The target was a DUF6314 domain-containing protein from Roseobacteraceae, and the sequence used may represent just one domain of it.

Target sequence: MTFPNELTDFEGGWSLSRTIRDARAGQVVLADGSARFTRSKDSLIYDETVTLRIPGQPEMMGTRRYLWHDKGESVAVHFDDGRYFHALKLGQAQAADHHNCPPDSYDAVYDFSGWPCWRVRWTVSGPRKSYEMNTEYMLR

Starting binder, a nanobody (VHH) of 115 residues: QLQLVESGGGLVQAGGSMRLSCAASRNIVDYVVGWHRQAPGKQRELVAKISIGEKLYADSVKGRFTISRDNTKNTVYLQMNSLKVEDTAVYYCAAREIGEDRLYWGQGTQVTVSS

Predicted starting complex, target first:
């Protein structure tokens, strides 16, 4: 069984599907689309484009961008404005990290056990937020 | 308090392009900022919004409109390409601090697309 062990293992195009279970709003939002990791010097630029399906609303298109920086045995993930977000260790089946953005708390679990199919679960909690976001990636 | 001032609206022919600006009175890095529009006789609808690392577009404008932000100028832009007559509306900038519910609105700027 092979896990990603260096940043370049992510480079290229991925299909994704996402489920957002929003406990506060009592709804489930579905998304599907694609992501691409593109090389920029010693980093990868992560870009995703998804169609969001929110109950009772017209479909919407969403995009996200993150910067993935090589830190040897780990990856540091930054927002597109350069601020640090979280990190993940490579070379293992799972990686977890926490991002504290008061008053909210963000917890991530990366699951590489089915590589090159991989999953990320975010659990977000705070005074005005309570949701779980699950994303599955498949190599394209 | 946050104040928002829209500019850049006007008259444009169908197929043309226009860029709207929303200047904020203070730093907006930690805000969700969006463009809404209201056509005559219609309800106000979300067109696009931007926050850190994320953008969201209504299906009716995807591929034609691009939202962007310049944090050094405290300004959010809406680049509108391939304009259609149905894009005619008053366009409003709105912003909400992440983690808060209060929504601040600008006064609006008219966009008119002629055939």
């Amino acid at each position: 069984m092979t896990f990603p062990n260096e940043l370049t293992d992510f480079e290229g195009g991925w299909s994704l599907s996402r489920t957002i279970r929003d406990a506060r709003a009592g709804q489930v939002v579905l998304a599907d689309g694609s992501a691409r990791f593109t090389r920029s010097k010693d980093s990868l630029i992560y870009d995703e484009t998804v169609t969001l399906r929110i109950p009772g609303q017209p479909e919407m298109m969403g995009t996200r961008r993150y910067l993935w920086h090589d830190k040897g045995e780990s990856v540091a993930v930054h927002f597109d404005d350069g601020r640090y977000f979280h990190a993940l260790k490579l070379g293992q089946a799972q990686a977890a990290d926490h991002h504290n953005c008061p008053p909210d708390s963000y917890d991530a679990v990366y699951d590489f056990s089915g590589w090159p199919c991989w999953r990320v679960r975010w659990t977000v909690s705070g005074p005005r937020k309570s949701y779980e976001m699950n994303t599955e990636y498949m190599l394209r | 308090q946050l104040q928002l001032v829209e500019s850049g609206g006007g008259l444009v022919q169908a197929g043309g392009s226009m860029r709207l600006s929303c200047a904020a009175s203070r730093n907006i890095v930690d805000y969700v900022v969006g463009w809404h529009r209201q056509a005559p006789g219609k309800q106000r609808e979300l067109v696009a919004k931007i926050s850190i690392g994320e953008k969201l577009y209504a299906d009716s404008v995807k591929g034609r409109f691009t939202i962007s932000r310049d944090n050094t100028k405290n300004t959010v832009y809406l680049q509108m390409n391939s304009l259609k007559v149905e894009d005619t509306a008053v366009y409003y900038c709105a912003a909400r601090e992440i983690g808060e519910d209060r929504l601040y609105w600008g006064q609006g700027t008219q966009v008119t697309v002629s055939s």

The site centred on the target strand running from M60 to Y66, with F79, D80, D81 and R83 in a nearby loop and a further patch around P103, D104, R128 and K129. Numbering is sequential along each chain and follows no antibody scheme. Every structure and outcome here came from computed predictions of the interface, with no affinity measured.

In the starting model, the binder's CDR2 lay along that strand, with G53, K55 and Y57 making backbone hydrogen bonds to target R65, T63 and M61, respectively. Binder E54 formed a salt bridge with target R64, binder I52 rested on target F79, and binder L46 and L56 met target M60. In CDR3, G99 and D101 engaged target R128. This design was the first incumbent, the running best on which each edit was made and against which it was judged.

Trial 1, I52Y in CDR2, left predicted affinity about the same. The isoleucine had packed against target F79, and the tyrosine kept that contact while also reaching target R83. A larger, aromatic side chain evidently fitted, but the added reach brought no clear gain, and the edit was not kept.

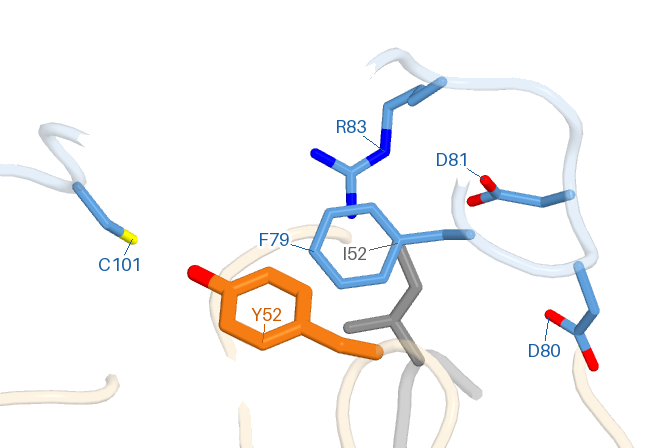
I52Y beside target F79, D81 and R83, with the old side chain in gray, the new one in orange and target residues in blue. Here and below, any dashes link polar atoms that lie close in one sampled model; the text counts only contacts that most of the models share.

Trial 2 made D30I in CDR1 and gave a far poorer predicted binder. The aspartate had only grazed target R83, yet with isoleucine the nanobody could not be placed reliably on the target. So light a contact does not explain so large a loss, although a negative charge near the arginine may have mattered even at a distance. D30 stayed.

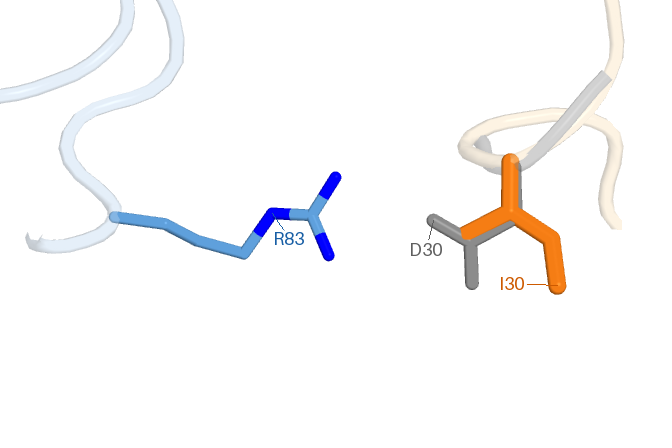
D30I near target R83, with the variant laid onto the earlier design's pose.

In trial 3, the CDR2 edit L56S was expected to hurt badly. The leucine had lain against target M60, and the serine variant yielded no trustworthy binding arrangement. Serine is too short and polar to cover a methionine as leucine does, so lost hydrophobic packing was a likely cause. The incumbent stood.

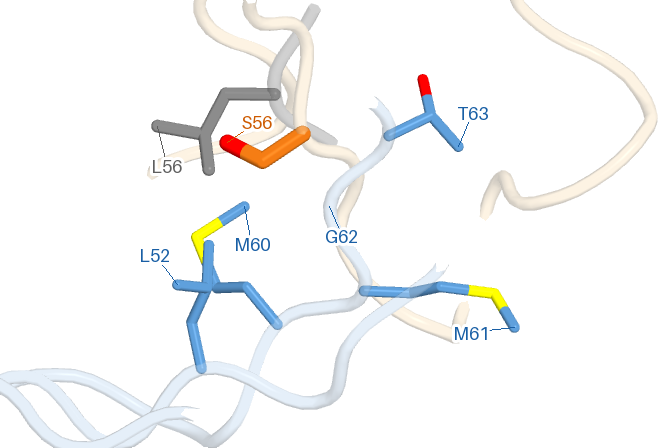
L56S with target L52 and the strand from M60 to T63.

Predicted affinity was lower with trial 4, K55H in CDR2, and the edit was dropped. The backbone hydrogen bond to target T63 survived. Over in CDR3, binder D101 gained packing against target R128, while binder G99 lost its backbone hydrogen bond to that arginine. This shift may have contributed, but the contacts at position 55 itself offered no explanation.

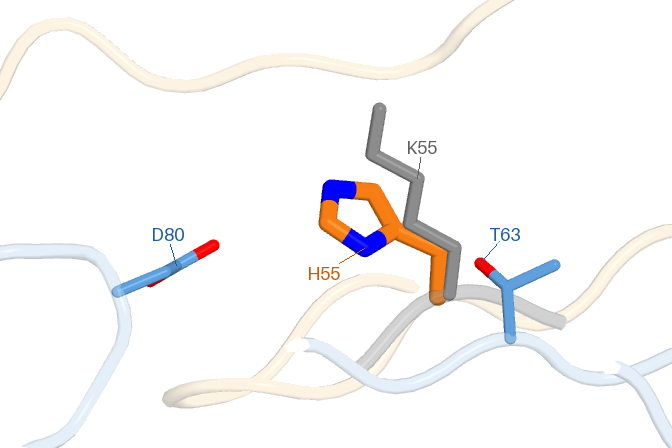
K55H beside target T63 and D80.

Trial 5, G53S in CDR2, produced a better predicted binder. The glycine had offered only its backbone hydrogen bond to target R65. Serine preserved it, added hydrogen bonds to the backbone of target R65 and D80, and packed against target Y66. Its small hydroxyl group appeared to link the strand and the neighbouring loop without disturbing the existing pairing. The G53S design became the incumbent.

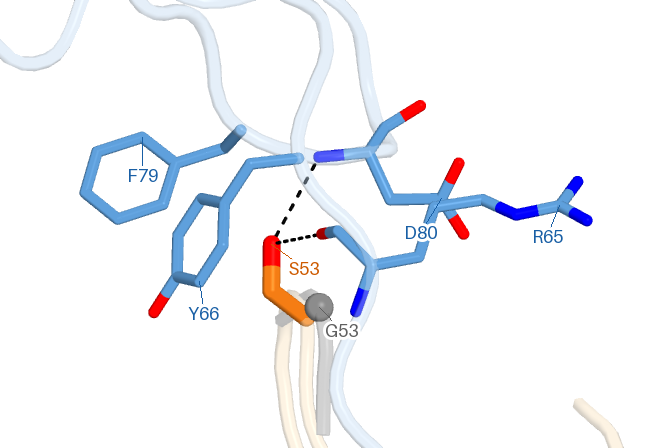
G53S among target R65, Y66, F79 and D80.

Trial 6 tested I52L, with no appreciable change in predicted affinity. In the new incumbent, binder I52 touched both F79 and D81 of the target, whereas leucine touched F79 alone. The contact with D81 therefore seemed to count for little as long as a hydrophobic side chain still met the phenylalanine. Isoleucine was retained.

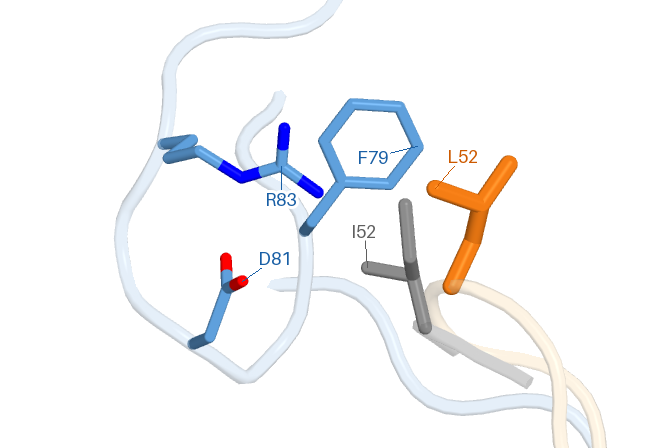
I52L next to target F79, D81 and R83.

I52D, in trial 7, was expected to hurt. The aspartate still met target F79, no longer packed against target D81, and formed a salt bridge with target R83. Meanwhile binder D30, which in this incumbent had its own salt bridge to R83, lost it. The new ion pair thus seemed merely to replace an existing one, while putting a charge beside an aromatic ring and an acidic stretch of loop. The edit was discarded.

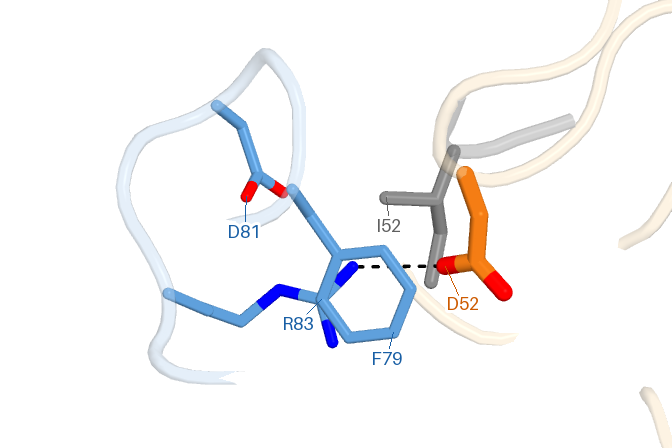
I52D with target F79, D81 and R83.

Trial 8 introduced D30Y, and predicted affinity was far lower. The salt bridge from binder D30 to target R83 could no longer form, and the model did not settle on a dependable placement. Aromatic rings can stack on arginine, but nothing suggested that this compensated for the missing charge. The incumbent was unchanged.

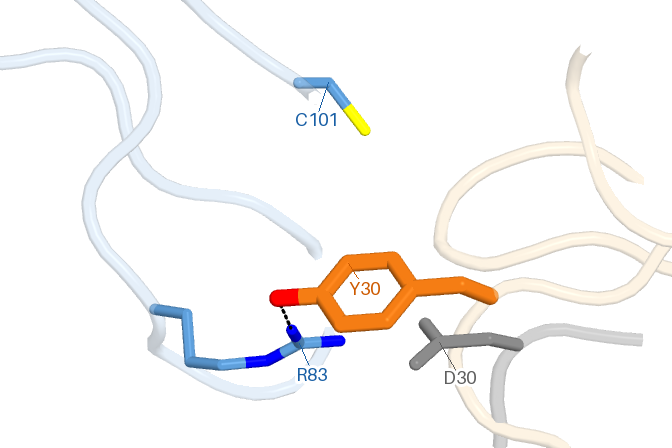
D30Y near target R83 and C101.

With D30F, trial 9 gave a much poorer predicted binder, which was also set aside. Phenylalanine removed the carboxylate that had paired with target R83, and the binding geometry was again uncertain. Isoleucine, tyrosine and phenylalanine had now all fared badly here. That pointed to a need for the acid, although all three are also bulkier and more hydrophobic than aspartate, so charge was not isolated as the cause.

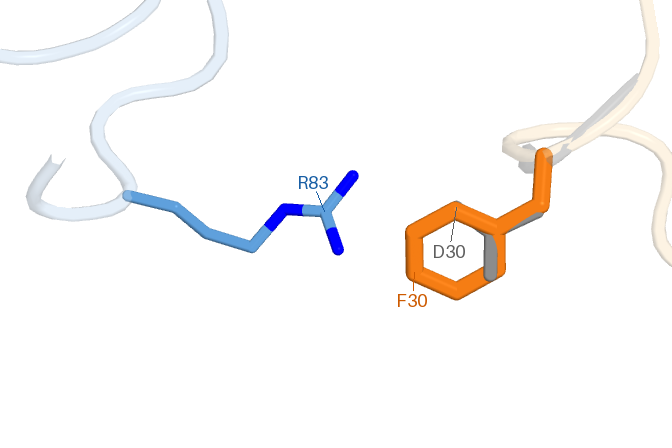
D30F and target R83, with the variant superimposed on the earlier design's pose.

Trial 10, S53Q, came out about level with the incumbent in predicted affinity. Glutamine gave up the serine's hydrogen bonds to target R65 and D80 and its contact with target Y66, leaning on target F79 instead. Binder L56 also lost its packing against target M60. The contacts did not explain why these losses cost so little, and they cautioned against treating the serine's hydrogen bonds as indispensable. S53 remained.

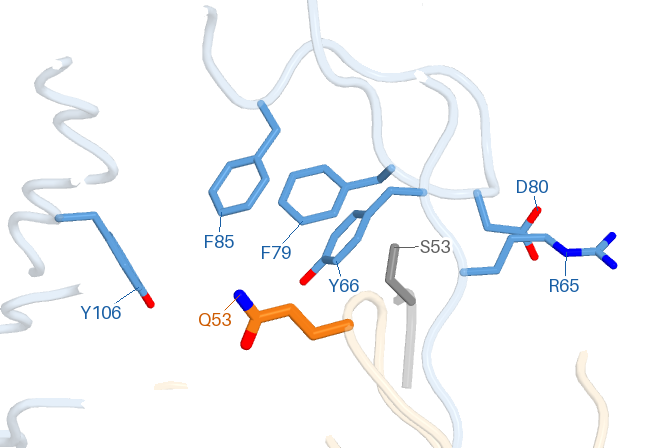
S53Q among target R65, Y66, F79 and D80.

In trial 11, I98Y in CDR3 was expected neither to help nor to hurt. The isoleucine had only brushed target K129, while tyrosine packed against target C101 and hydrogen-bonded to target Y106 and K129. Polar groups must shed water to bond with each other, which may be why the richer contacts brought no net benefit. The edit was not carried forward.

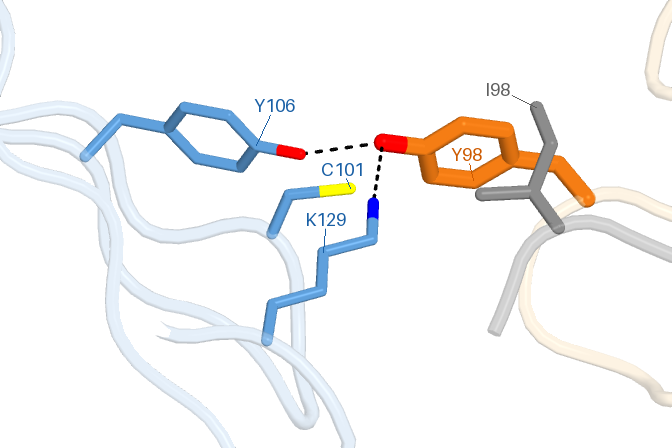
I98Y beside target C101, Y106 and K129.

Trial 12 made L56F, which sharply lowered predicted affinity. Where the leucine had rested on target M60, the phenylalanine lay against target L52 and G62. Hydrophobic character alone was apparently not enough, and together with L56S this suggested a space suited to leucine's size and shape. The lost M60 contact was probably not the whole story, since S53Q had lost it too at little cost. Leucine was kept.

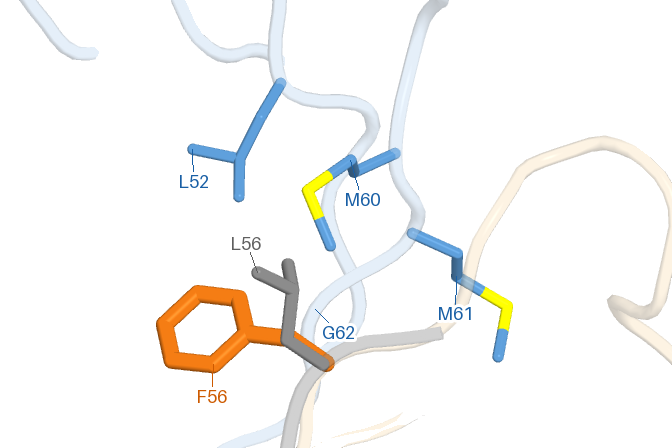
L56F with target L52, M60, M61 and G62.

Predicted affinity was higher in trial 13, with G99S in CDR3. The glycine had made a backbone hydrogen bond to target R128, whereas serine packed against target P103 and hydrogen-bonded to target D104. Binder I98 also gained a backbone hydrogen bond to target K129, and binder D101 a salt bridge with target R24. A hydroxyl is a good partner for a carboxylate, and it may have helped seat the whole loop more favourably. This design, carrying G53S and G99S, became the incumbent.

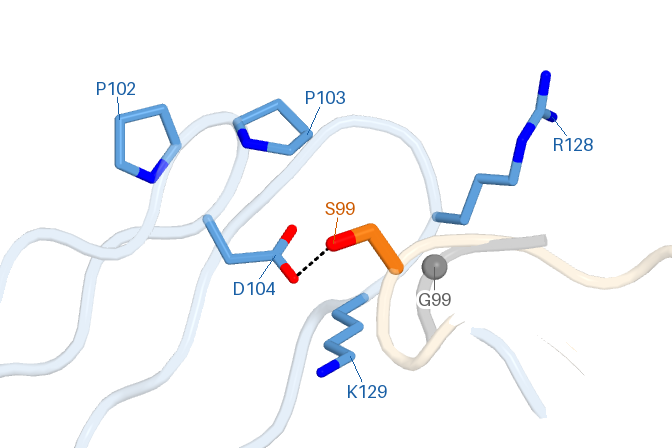
G99S among target P102, P103, D104, R128 and K129.

Trial 14, E54S in CDR2, gave a far poorer predicted binder. The glutamate had packed along target R64, formed a salt bridge with it and hydrogen-bonded to target Y66. Serine managed only a hydrogen bond to R64. A short, neutral side chain presumably lacked both the charge and the reach that this spot rewarded, and the incumbent held.

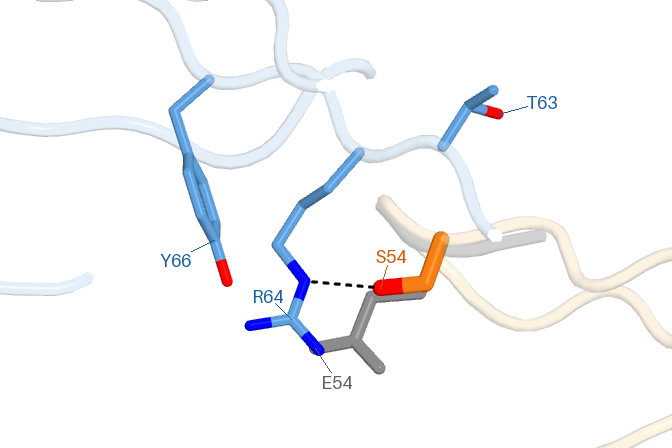
E54S beside target T63, R64 and Y66.

K55Y, the edit in trial 15, was expected to hurt severely. Tyrosine retained the lysine's backbone hydrogen bond to target T63, and added packing on that threonine and a hydrogen bond to target D80. These contacts did not account for the drop. Both histidine and tyrosine had replaced a flexible, positive side chain with a ring near the acidic D80, so charge or flexibility may have mattered. K55 stayed.

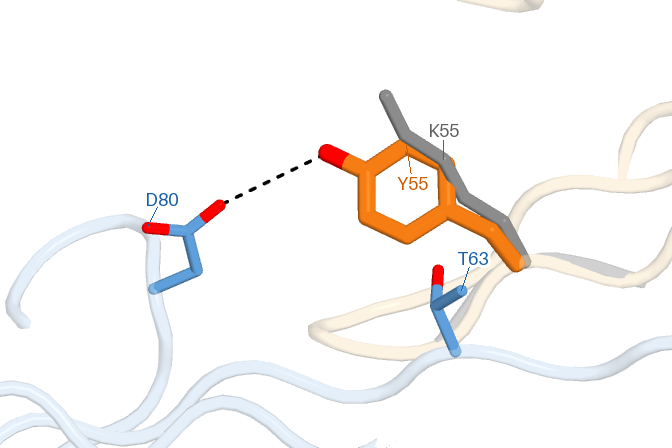
K55Y next to target T63 and D80.

Trial 16 applied I52L to the incumbent that now included G99S, and predicted affinity was essentially unchanged. As before, leucine held the contact with target F79 and let go of target D81. The change in CDR3 did not appear to have altered the tolerance of this CDR2 position, and the edit was not adopted.

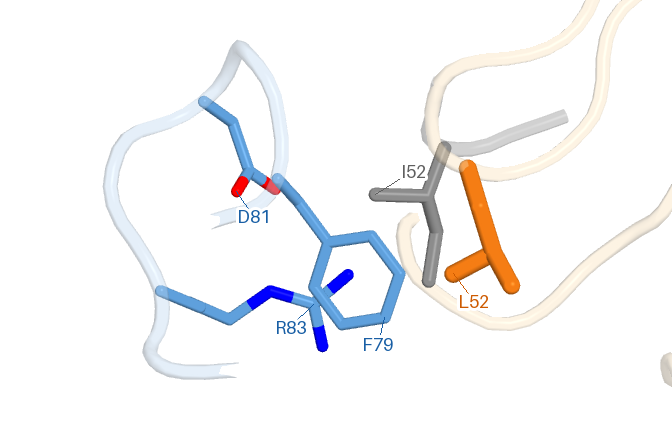
I52L alongside target F79, D81 and R83.

In trial 17, E54D yielded a poorer predicted binder and was rejected. Aspartate kept both the packing and the salt bridge with target R64 but, being a methylene shorter, lacked the hydrogen bond to target Y66. The loss was milder than with serine, which suggested that the charge supplied part of glutamate's value and its length supplied more.

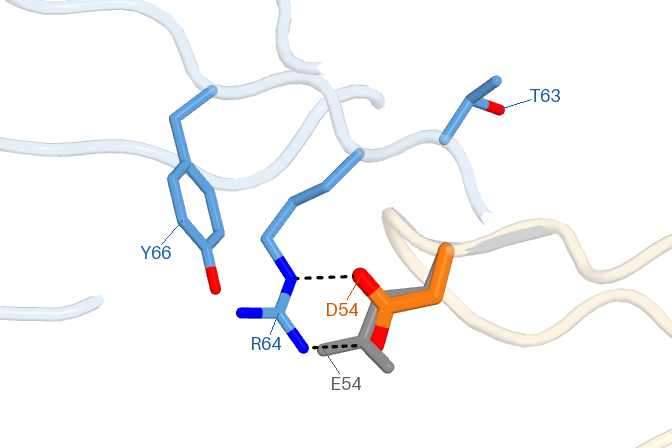
E54D with target T63, R64 and Y66.

The best design overall was the one from trial 13. It differed from the start by G53S and G99S, and was a far better predicted binder than the starting nanobody, with a confidently modelled interface.

Final sequence: QLQLVESGGGLVQAGGSMRLSCAASRNIVDYVVGWHRQAPGKQRELVAKISISEKLYADSVKGRFTISRDNTKNTVYLQMNSLKVEDTAVYYCAAREISEDRLYWGQGTQVTVSS

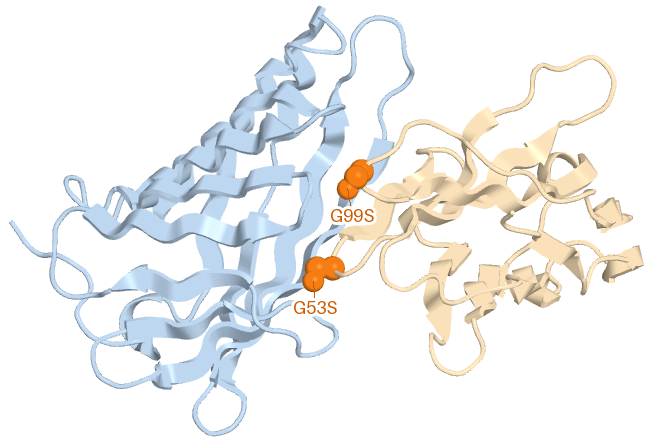
The whole final complex, with the target in pale blue, the binder in pale orange and the side chains from G53S and G99S as orange spheres.

For this target, the predictions favoured a binder whose CDR2 paired backbone to backbone with target M61, T63 and R65, supported by closely fitted side chains. On the binder, that meant glutamate at 54 to reach both target R64 and Y66, lysine at 55, and leucine at 56 beside target M60, along with aspartate at 30 in CDR1 facing target R83. Serine was preferred to glycine at binder positions 53 and 99, where a small hydroxyl could bond to the backbone of target R65 and D80 and to target D104, respectively, although glutamine did about as well at 53. Binder position 52 accepted isoleucine, leucine or tyrosine against target F79.

The predictions disfavoured bulky, hydrophobic replacements for binder D30, an acid at 52, a shorter side chain at 54, histidine or tyrosine at 55, and either serine or phenylalanine at 56. Added contacts alone were a poor guide, since tyrosines at 52, 55 and 98 all made new ones without raising predicted affinity. The modelled gains came from giving interface glycines a small polar side chain while leaving the binder's D30, E54, K55 and L56 in place.